Replacements in a Nanobody Against an SsgA Family Regulator

The target is an SsgA family sporulation and cell division regulator from an unclassified Kitasatospora; the sequence shown may be one domain of it. Proteins of this family help control cell division during sporulation in actinomycetes. Every structure and every outcome below is computed, not measured in a laboratory.

Target sequence: MTTRTRVTTAVTAELLLPDAVRLPVRSTWRYDCGDPFAVHVDFDVEPGISEHWTFSRDLLAEGLDVPAGYGDVLIEPEAGHQHVLLILRGVDGSTAVLRAGCAGLQEFLRRSFAGVPSGGEQYRADLDEWIRAALDNGGLDSGGQTPSSHR

The site lies mostly on strands. Val73, Leu74, Leu85, Ile87 and Val97 give it a greasy character, Glu76 and Arg89 add charge, and Pro67, Gly71 and Asp72 sit in loops beside them.

The binder is a nanobody, numbered sequentially along its chain.

Starting nanobody: EVQLVESGGGLVQAGDSLRLSCTASGRTLSHRHMAWFRQAPGKEREFVSVIIPGFGYTDYADSVRGRFSISADSAKNTVYLQMNSLKPEDTAVYYCAVLRPGQLSGSYTDENVDHWGQGTQVTVSS

Folding the sequences together gives this model.
Amino acid sequence: MTTRTRVTTAVTAELLLPDAVRLPVRSTWRYDCGDPFAVHVDFDVEPGISEHWTFSRDLLAEGLDVPAGYGDVLIEPEAGHQHVLLILRGVDGSTAVLRAGCAGLQEFLRRSFAGVPSGGEQYRADLDEWIRAALDNGGLDSGGQTPSSHR
Amino acid sequence: EVQLVESGGGLVQAGDSLRLSCTASGRTLSHRHMAWFRQAPGKEREFVSVIIPGFGYTDYADSVRGRFSISADSAKNTVYLQMNSLKPEDTAVYYCAVLRPGQLSGSYTDENVDHWGQGTQVTVSS
Repeated sequence: MTTRTRVTTAVTAELLLPDAVRLPVRSTWRYDCGDPFAVHVDFDVEPGISEHWTFSRDLLAEGLDVPAGYGDVLIEPEAGHQHVLLILRGVDGSTAVLRAGCAGLQEFLRRSFAGVPSGGEQYRADLDEWIRAALDNGGLDSGGQTPSSHR
Repeated sequence: EVQLVESGGGLVQAGDSLRLSCTASGRTLSHRHMAWFRQAPGKEREFVSVIIPGFGYTDYADSVRGRFSISADSAKNTVYLQMNSLKPEDTAVYYCAVLRPGQLSGSYTDENVDHWGQGTQVTVSS
């Protein structure tokens, strides 16, 4: 039986717009032990158009408890800790603010940490690279693959 | 604790420009919601502008939008308020503030403030 950790959770969010307008946005949160330090989220902003974001799992975990930010991502819990603000700076310099429920994100993180505990990420990443090499994936053209320079 | 020191206030004439500075000590400003408020004589203190340094998020009260510009220099731990086309009704004590996080409502009051500066007087004569 494989214990490969892959977690997917749908979390309803709101895009906060000027003049107190709130637009419901579906968000799909993913964690895969093959990229054990990161979480991936897709925001469905329009039919057929999703905005993809990748950032630290630890940043998300911290941001659900206390304000936390790194790079273009700032995560701030609201008073009462029922919702969180996601403040995202796009490549064009614009800023998007999303409001999401903490319970769904806490469950997402709990599942991810059950599979790859905090502090165990480096071992998992190194193991995945070793398994790929041992299974002769290194014999394939790696032009589209990232070398193991970030271990 | 953070300490906020405002500077740059003074007496100017209508139509002039003035730049206020607010320097923080004790903590970095890069993830803080930093704001300017003002209190005119006999009036309630009111929100002027907000910035999240490093993120480029800014907002303004309608009364100053297009005339005032907020900016930050994270290396100097300083927030600026550039005030252009000043009017006599802009006369007030201007306060720098750190806002409590998790609030981007666009409407701010004293209850949203975690820490206040001492204030700097701006007087605009006609």

In the starting model, all three of its binding loops (CDRs) take part. In CDR1, His31 packs against the target's Gly69 and Leu74, and His33 hydrogen-bonds to Glu76. In CDR2, Phe55 lies over Asp72, Val73, Leu74 and Ile87 while its backbone bonds to Thr95; Ile52, Gly54 and Tyr57 contribute nearby. In CDR3, Pro101 meets Pro67, the backbone of Gly102 bonds to Glu76, and Leu104 fills a pocket of Leu85, Ile87 and Val97. This design is the first baseline.

1. What follows from threonine in place of Pro101 together with leucine in place of Gly102, neighbors in CDR3? The pair is predicted to be severely damaging, so the baseline stays. Pro101 had packed on Pro67, and Gly102 had held Glu76 through its backbone; the mutant has no dependable predicted placement. Leucine's bulk where glycine had no side chain may be part of the trouble, but the two replacements are not separated.

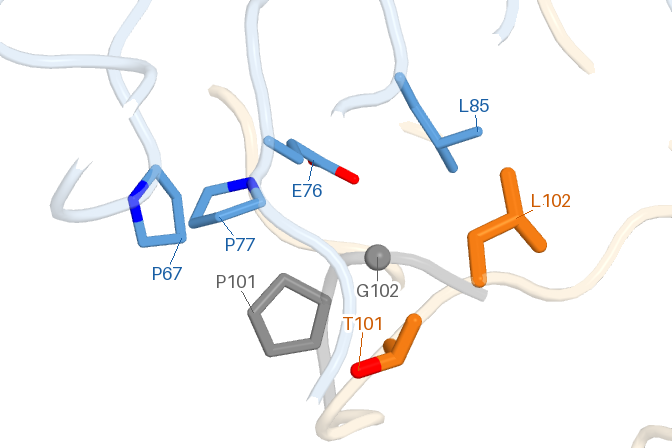
Threonine in place of Pro101 and leucine in place of Gly102, near the target's Pro67, Glu76, Pro77 and Leu85; old side chains are gray, new ones orange and target residues blue. In every panel, a dashed line is a polar contact in that particular model; only those that persist from model to model count as bonds in the text.

2. Can the CDR2 ring carry a hydroxyl, with tyrosine in place of Phe55, while serine takes the place of Gly106 in CDR3? This mutant ranks far worse than the baseline, which is kept. Phe55 had covered Asp72, Val73, Leu74 and Ile87, whereas Gly106 had no steady contact with the target. The model no longer places the binder reliably, and the contacts cannot say which replacement is responsible.

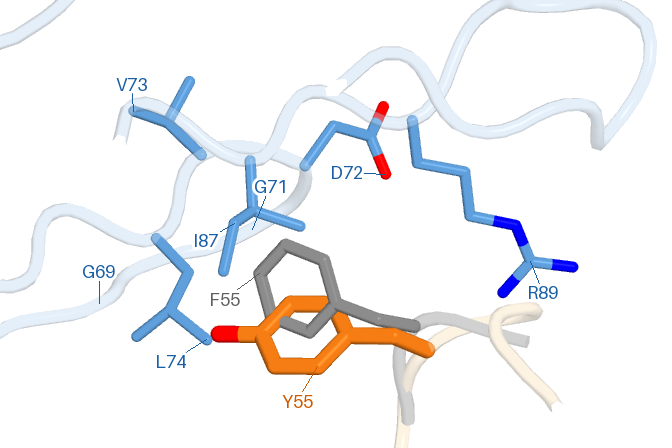
Tyrosine in place of Phe55, with the target's Gly69, Gly71, Asp72, Val73, Leu74, Ile87 and Arg89.

3. Suppose tyrosine in place of Phe55 comes instead with isoleucine in place of Met34, a CDR1 residue without steady target contact. How does that fare? Predicted affinity is much lower, and the baseline is unchanged. The Phe55 contacts can no longer be assigned with confidence. Since Met34 did not touch the target, any effect of its replacement would have to be indirect; the blame remains undivided.

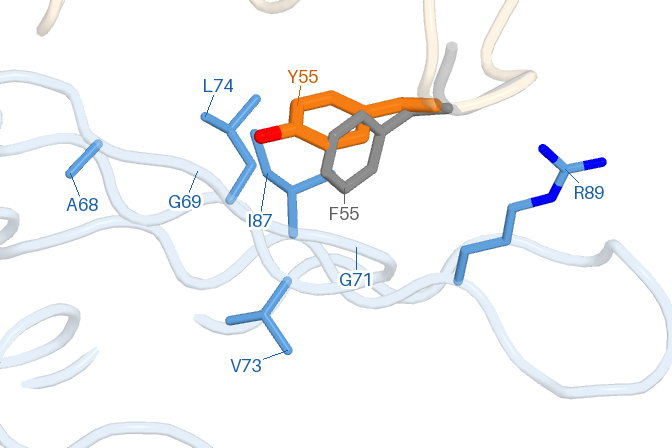
Tyrosine in place of Phe55, with the target's Ala68, Gly69, Gly71, Val73, Leu74, Ile87 and Arg89.

4. What do isoleucine in place of Leu29 and arginine in place of His31, both in CDR1, do together? They are predicted to be advantageous, and the mutant becomes the new baseline. His31 had packed on Gly69 and Leu74; the side chain of Arg31 now hydrogen-bonds to the backbone of Gly69 and packs on Gly69 and Tyr70. Arginine's longer, polar side chain may explain this new reach. Residue 29 touches nothing steadily before or after, and its share in the gain is unknown.

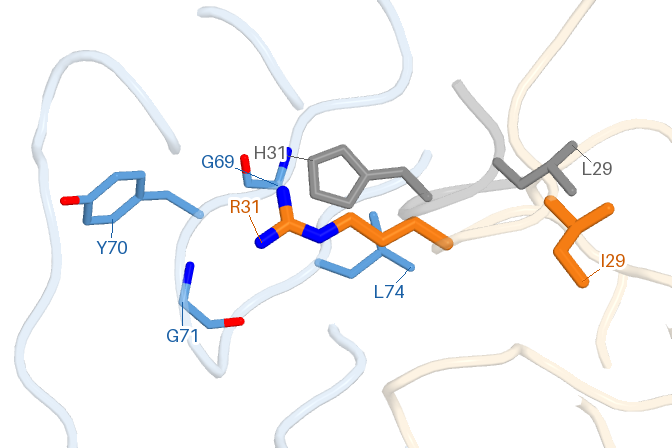
Arginine in place of His31 and isoleucine in place of Leu29, with the target's Gly69, Tyr70, Gly71 and Leu74.

5. Would greasy but non-aromatic side chains serve, with valine in place of Arg31 and leucine in place of Phe55? They are predicted to be strongly damaging, and the baseline holds. Arg31 had bonded to the backbone of Gly69, and Phe55 had by now extended its packing to Arg89. Valine cannot make a side-chain hydrogen bond and leucine lacks an aromatic ring, so either loss could contribute to the unreliable placement.

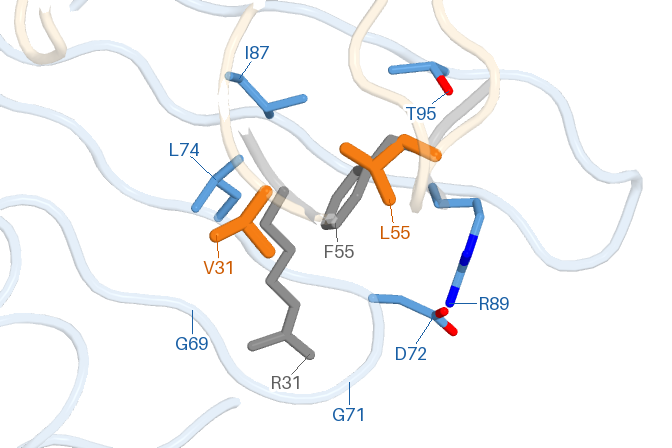
Leucine in place of Phe55 and valine in place of Arg31, with the target's Gly69, Gly71, Asp72, Leu74, Ile87, Arg89 and Thr95.

6. How does the CDR2 loop take a small polar addition, serine in place of Gly56? The mutant ranks worse, though not drastically so, and is not carried forward. Residue 56 only grazes Thr95 of the target, and does so equally with either side chain. The contacts therefore do not explain the drop.

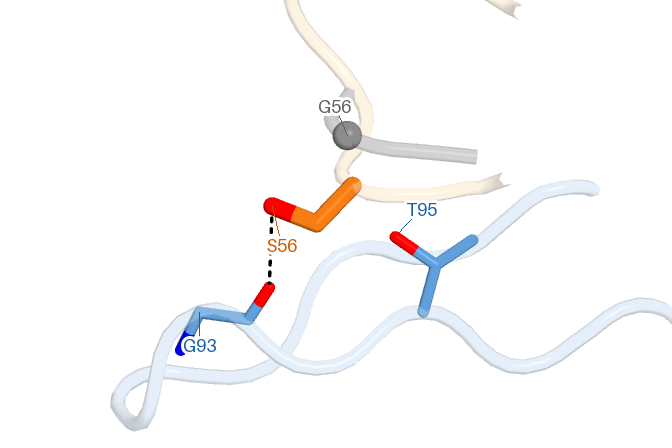
Serine in place of Gly56, near the target's Gly93 and Thr95.

7. What if residue 31 loses its side chain, with glycine in place of Arg31, while tyrosine stands in place of Phe55? Predicted affinity is far lower, and the baseline remains. Glycine cannot supply the side-chain bond that Arg31 made to Gly69, which may matter here. Still, the ring at position 55 changed too, and the model offers no firm placement from which to apportion the loss.

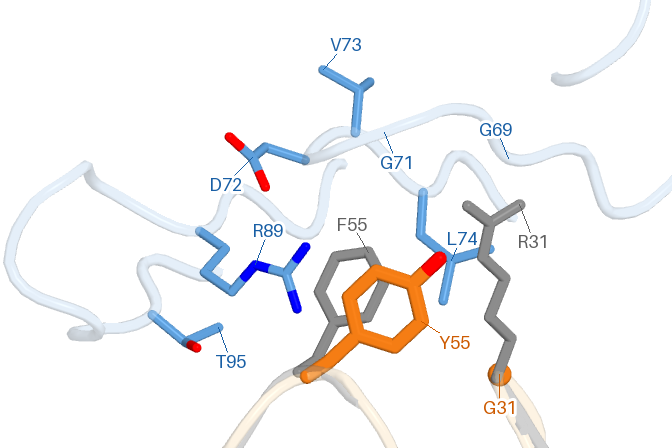
Tyrosine in place of Phe55 and glycine in place of Arg31, with the target's Gly69, Gly71, Asp72, Val73, Leu74, Arg89 and Thr95.

8. Is a short polar side chain enough at the CDR1 position, with serine in place of Arg31 and nothing else altered? It is predicted to be highly damaging, so the baseline stands. Arg31 had both bonded to Gly69 and packed on Gly69 and Tyr70. Serine is polar but much smaller, and probably cannot replace that coverage. Here the loss belongs to this one replacement.

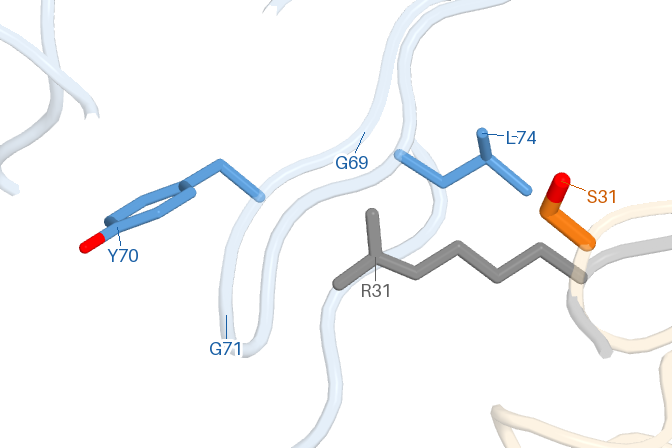
Serine in place of Arg31, with the target's Gly69, Tyr70, Gly71 and Leu74.

9. Does proline in place of Gly102 suit the CDR3 loop when it is the only change? It ranks far worse, and the baseline is retained. Gly102 had offered its backbone to Glu76. Proline's ring stiffens the backbone, which may disrupt that hydrogen bond; the bound arrangement is no longer predicted with confidence.

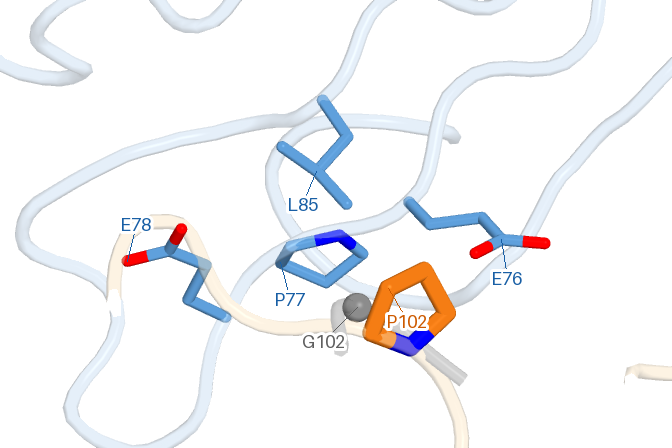
Proline in place of Gly102, with the target's Glu76, Pro77, Glu78 and Leu85.

10. What happens with proline in place of Phe55 in CDR2 and isoleucine in place of Leu104 in CDR3? The mutant is predicted to be badly damaged, leaving the baseline as it was. Phe55 had spread over Val73, Leu74 and Ile87, among others, and Leu104 had packed on Leu85, Ile87 and Val97. Proline has no aromatic ring to cover the same surface, a likely handicap, but the effect of isoleucine is hidden within the pair.

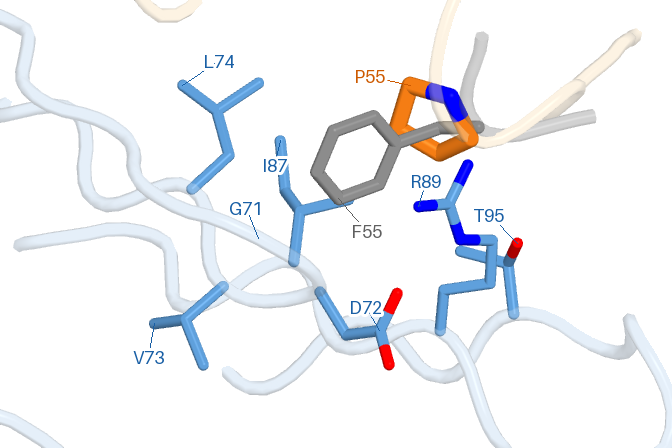
Proline in place of Phe55, with the target's Gly71, Asp72, Val73, Leu74, Ile87, Arg89 and Thr95.

11. Now take asparagine in place of Arg31 with tyrosine in place of Phe55. Do these two work together? Yes: this mutant ranks better and becomes the baseline. Asn31 gives up the bond to Gly69 and packs on Leu74. Tyr55 retains its packing on Asp72, Val73, Leu74 and Ile87, adds Gly71, and loses Arg89. Its side chain also bonds to the backbone of Gly71 and Val73, plausibly because tyrosine adds a hydroxyl to the ring. The pair earns the gain jointly.

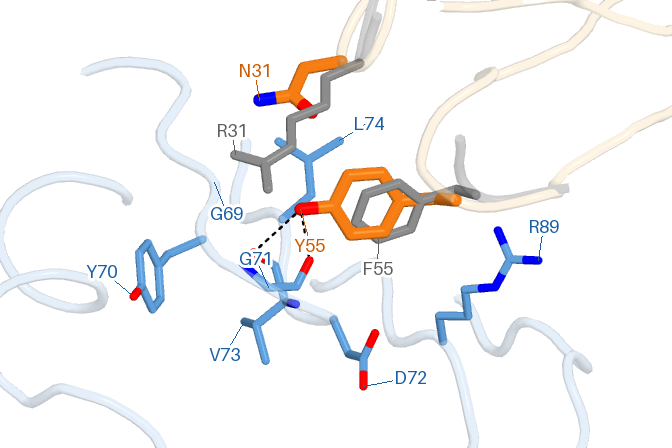
Tyrosine in place of Phe55 and asparagine in place of Arg31, with the target's Gly69, Tyr70, Gly71, Asp72, Val73, Leu74 and Arg89.

12. How do threonine in place of Gly56 and alanine in place of Pro101 fare in this new setting? Together they are predicted to be severely damaging, and the baseline is kept. Gly56 had made only slight contact with Arg89 and Thr95, while Pro101 had packed on Pro67 and Glu76. Alanine is smaller than proline and may cover less of that surface, yet the two effects cannot be told apart.

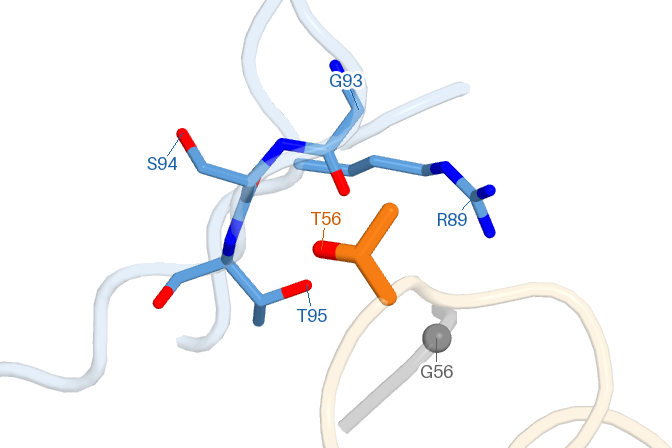
Threonine in place of Gly56, with the target's Arg89, Gly93, Ser94 and Thr95.

13. Serine in place of Gly106 appeared earlier in company; what does it do alone, in CDR3? Predicted affinity falls sharply, and the baseline is unchanged. Gly106 had no steady contact with the target, so no lost contact explains the result. Serine may limit the freedom that glycine gives the loop. This replacement might also have sufficed to sink the earlier pair, though that mutant had a different baseline.

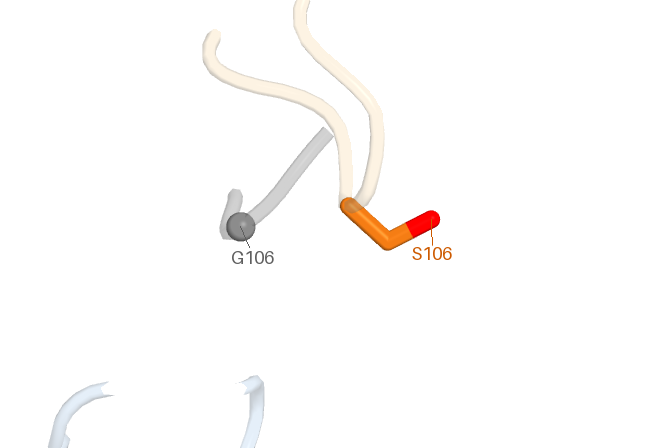
Serine in place of Gly106, with no target residue close enough to be drawn.

14. Can isoleucine in place of Tyr55 be combined with proline in place of Gly102? The mutant ranks far worse and is set aside. Isoleucine is greasy but has neither the ring nor the hydroxyl that Tyr55 used around Gly71 and Val73. The proline, however, was already damaging by itself on the previous baseline, so the isoleucine cannot be judged separately.

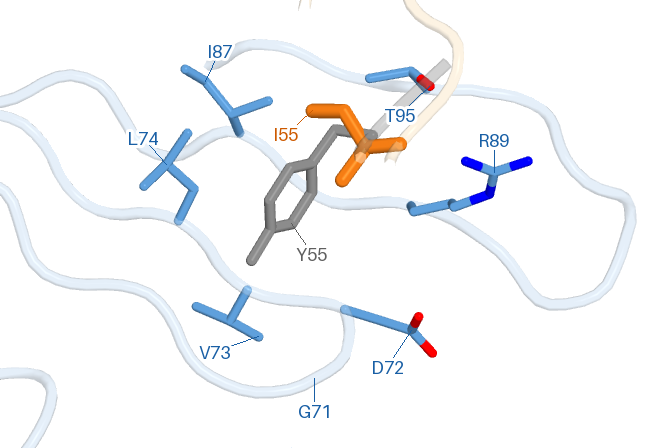
Isoleucine in place of Tyr55, with the target's Gly71, Asp72, Val73, Leu74, Ile87, Arg89 and Thr95.

15. Would another polar ring do, with histidine in place of Tyr55 as the sole change? It is predicted to be greatly damaging, and the baseline persists. Tyr55 had combined broad packing with side-chain bonds to the backbone of Gly71 and Val73. Histidine's ring is smaller and more polar, so it may cover the greasy residues less well; the model cannot place this mutant dependably.

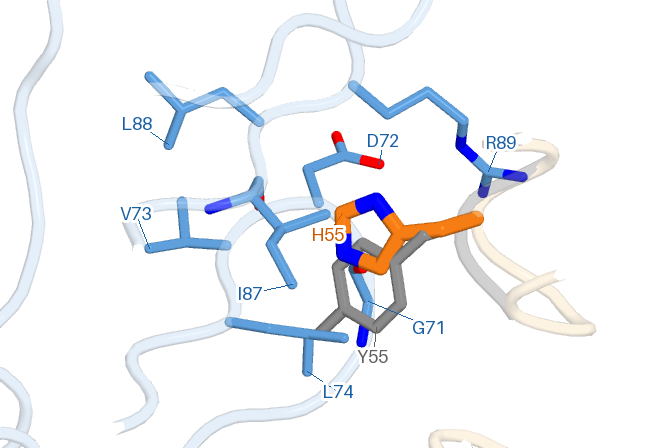
Histidine in place of Tyr55, with the target's Gly71, Asp72, Val73, Leu74, Ile87, Leu88 and Arg89.

16. What do isoleucine in place of Asn31 and phenylalanine in place of Tyr57 bring to CDR1 and CDR2? They are predicted to be heavily damaging, so the baseline is not replaced. Asn31 had packed on Leu74 and Tyr57 on Val97. Both replacements remove polar groups, which may be unwelcome, but neither is tested alone and the lost placement gives no finer answer.

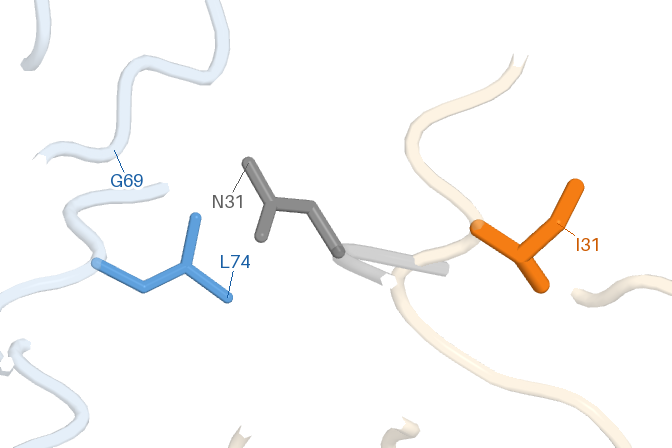
Isoleucine in place of Asn31, with the target's Gly69 and Leu74.

17. Finally, what does aspartate in place of Asn112 do, late in CDR3 and away from the target? It is predicted to be advantageous and becomes the baseline. Residue 112 has no steady target contact before or after, and elsewhere Ile52 even loses its packing on Ile87. The replacement adds a negative charge, but the contacts do not show why that helps.

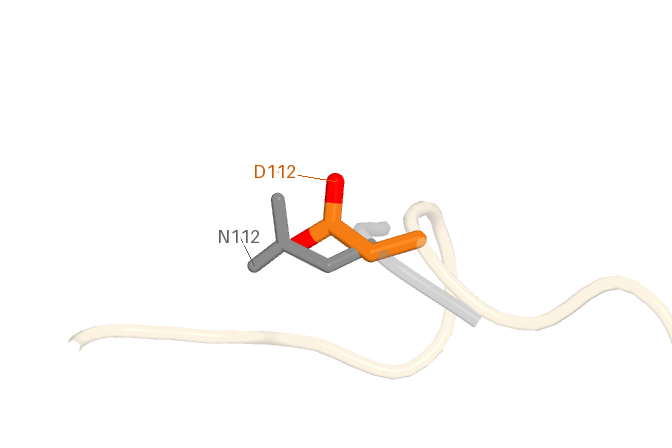
Aspartate in place of Asn112, with no target residue close enough to be drawn.

The last baseline is the overall best. It differs from the start by Ile29, Asn31, Tyr55 and Asp112, and it ranks far better in the predictions, with a confidently modelled interface.

Final nanobody: EVQLVESGGGLVQAGDSLRLSCTASGRTISNRHMAWFRQAPGKEREFVSVIIPGYGYTDYADSVRGRFSISADSAKNTVYLQMNSLKPEDTAVYYCAVLRPGQLSGSYTDEDVDHWGQGTQVTVSS

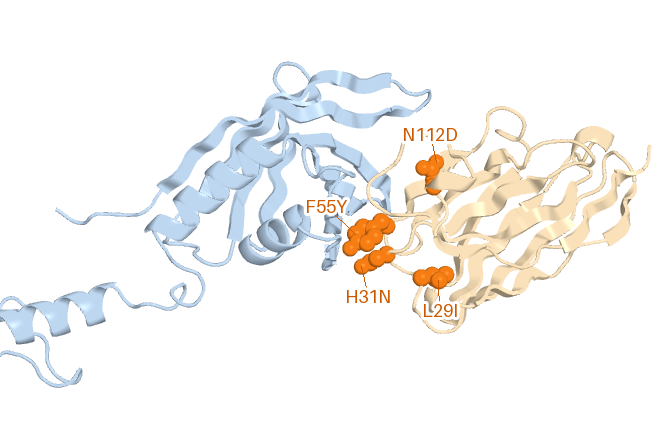
The whole final complex, with the target pale blue, the binder pale orange and the side chains that differ from the start shown as orange spheres.

What does this target want from a binder? The predictions favor a broad aromatic side chain at position 55, over Val73, Leu74 and Ile87. Phenylalanine serves, and tyrosine serves when paired with Asn31, adding bonds to the backbone of Gly71 and Val73. Histidine fails there alone; leucine, proline and isoleucine fail only in mixed mutants, so their case is less certain.

Position 31 favors a polar side chain with some size, arginine beside Phe55 or asparagine beside Tyr55. Serine is too little beside Phe55, and glycine, valine and isoleucine are doubtful choices, each having been tried with a second change.

In CDR3, the predictions favor keeping Gly102, whose backbone meets Glu76, and avoiding proline there. Gly106 is also best left alone, despite lacking target contact. Pro101 against Pro67 and Glu76, and Leu104 among Leu85, Ile87 and Val97, look worth keeping, though their replacements were never isolated. The same caution covers Tyr57 on Val97.

Gly56 is preferable to serine, and threonine is unproven. His33, bonded to Glu76, and Gly54, whose backbone meets Arg89, were never varied; they are sensible to keep but untested. Aspartate at position 112 is favored for reasons the interface does not reveal, a reminder that residues away from the target can also matter.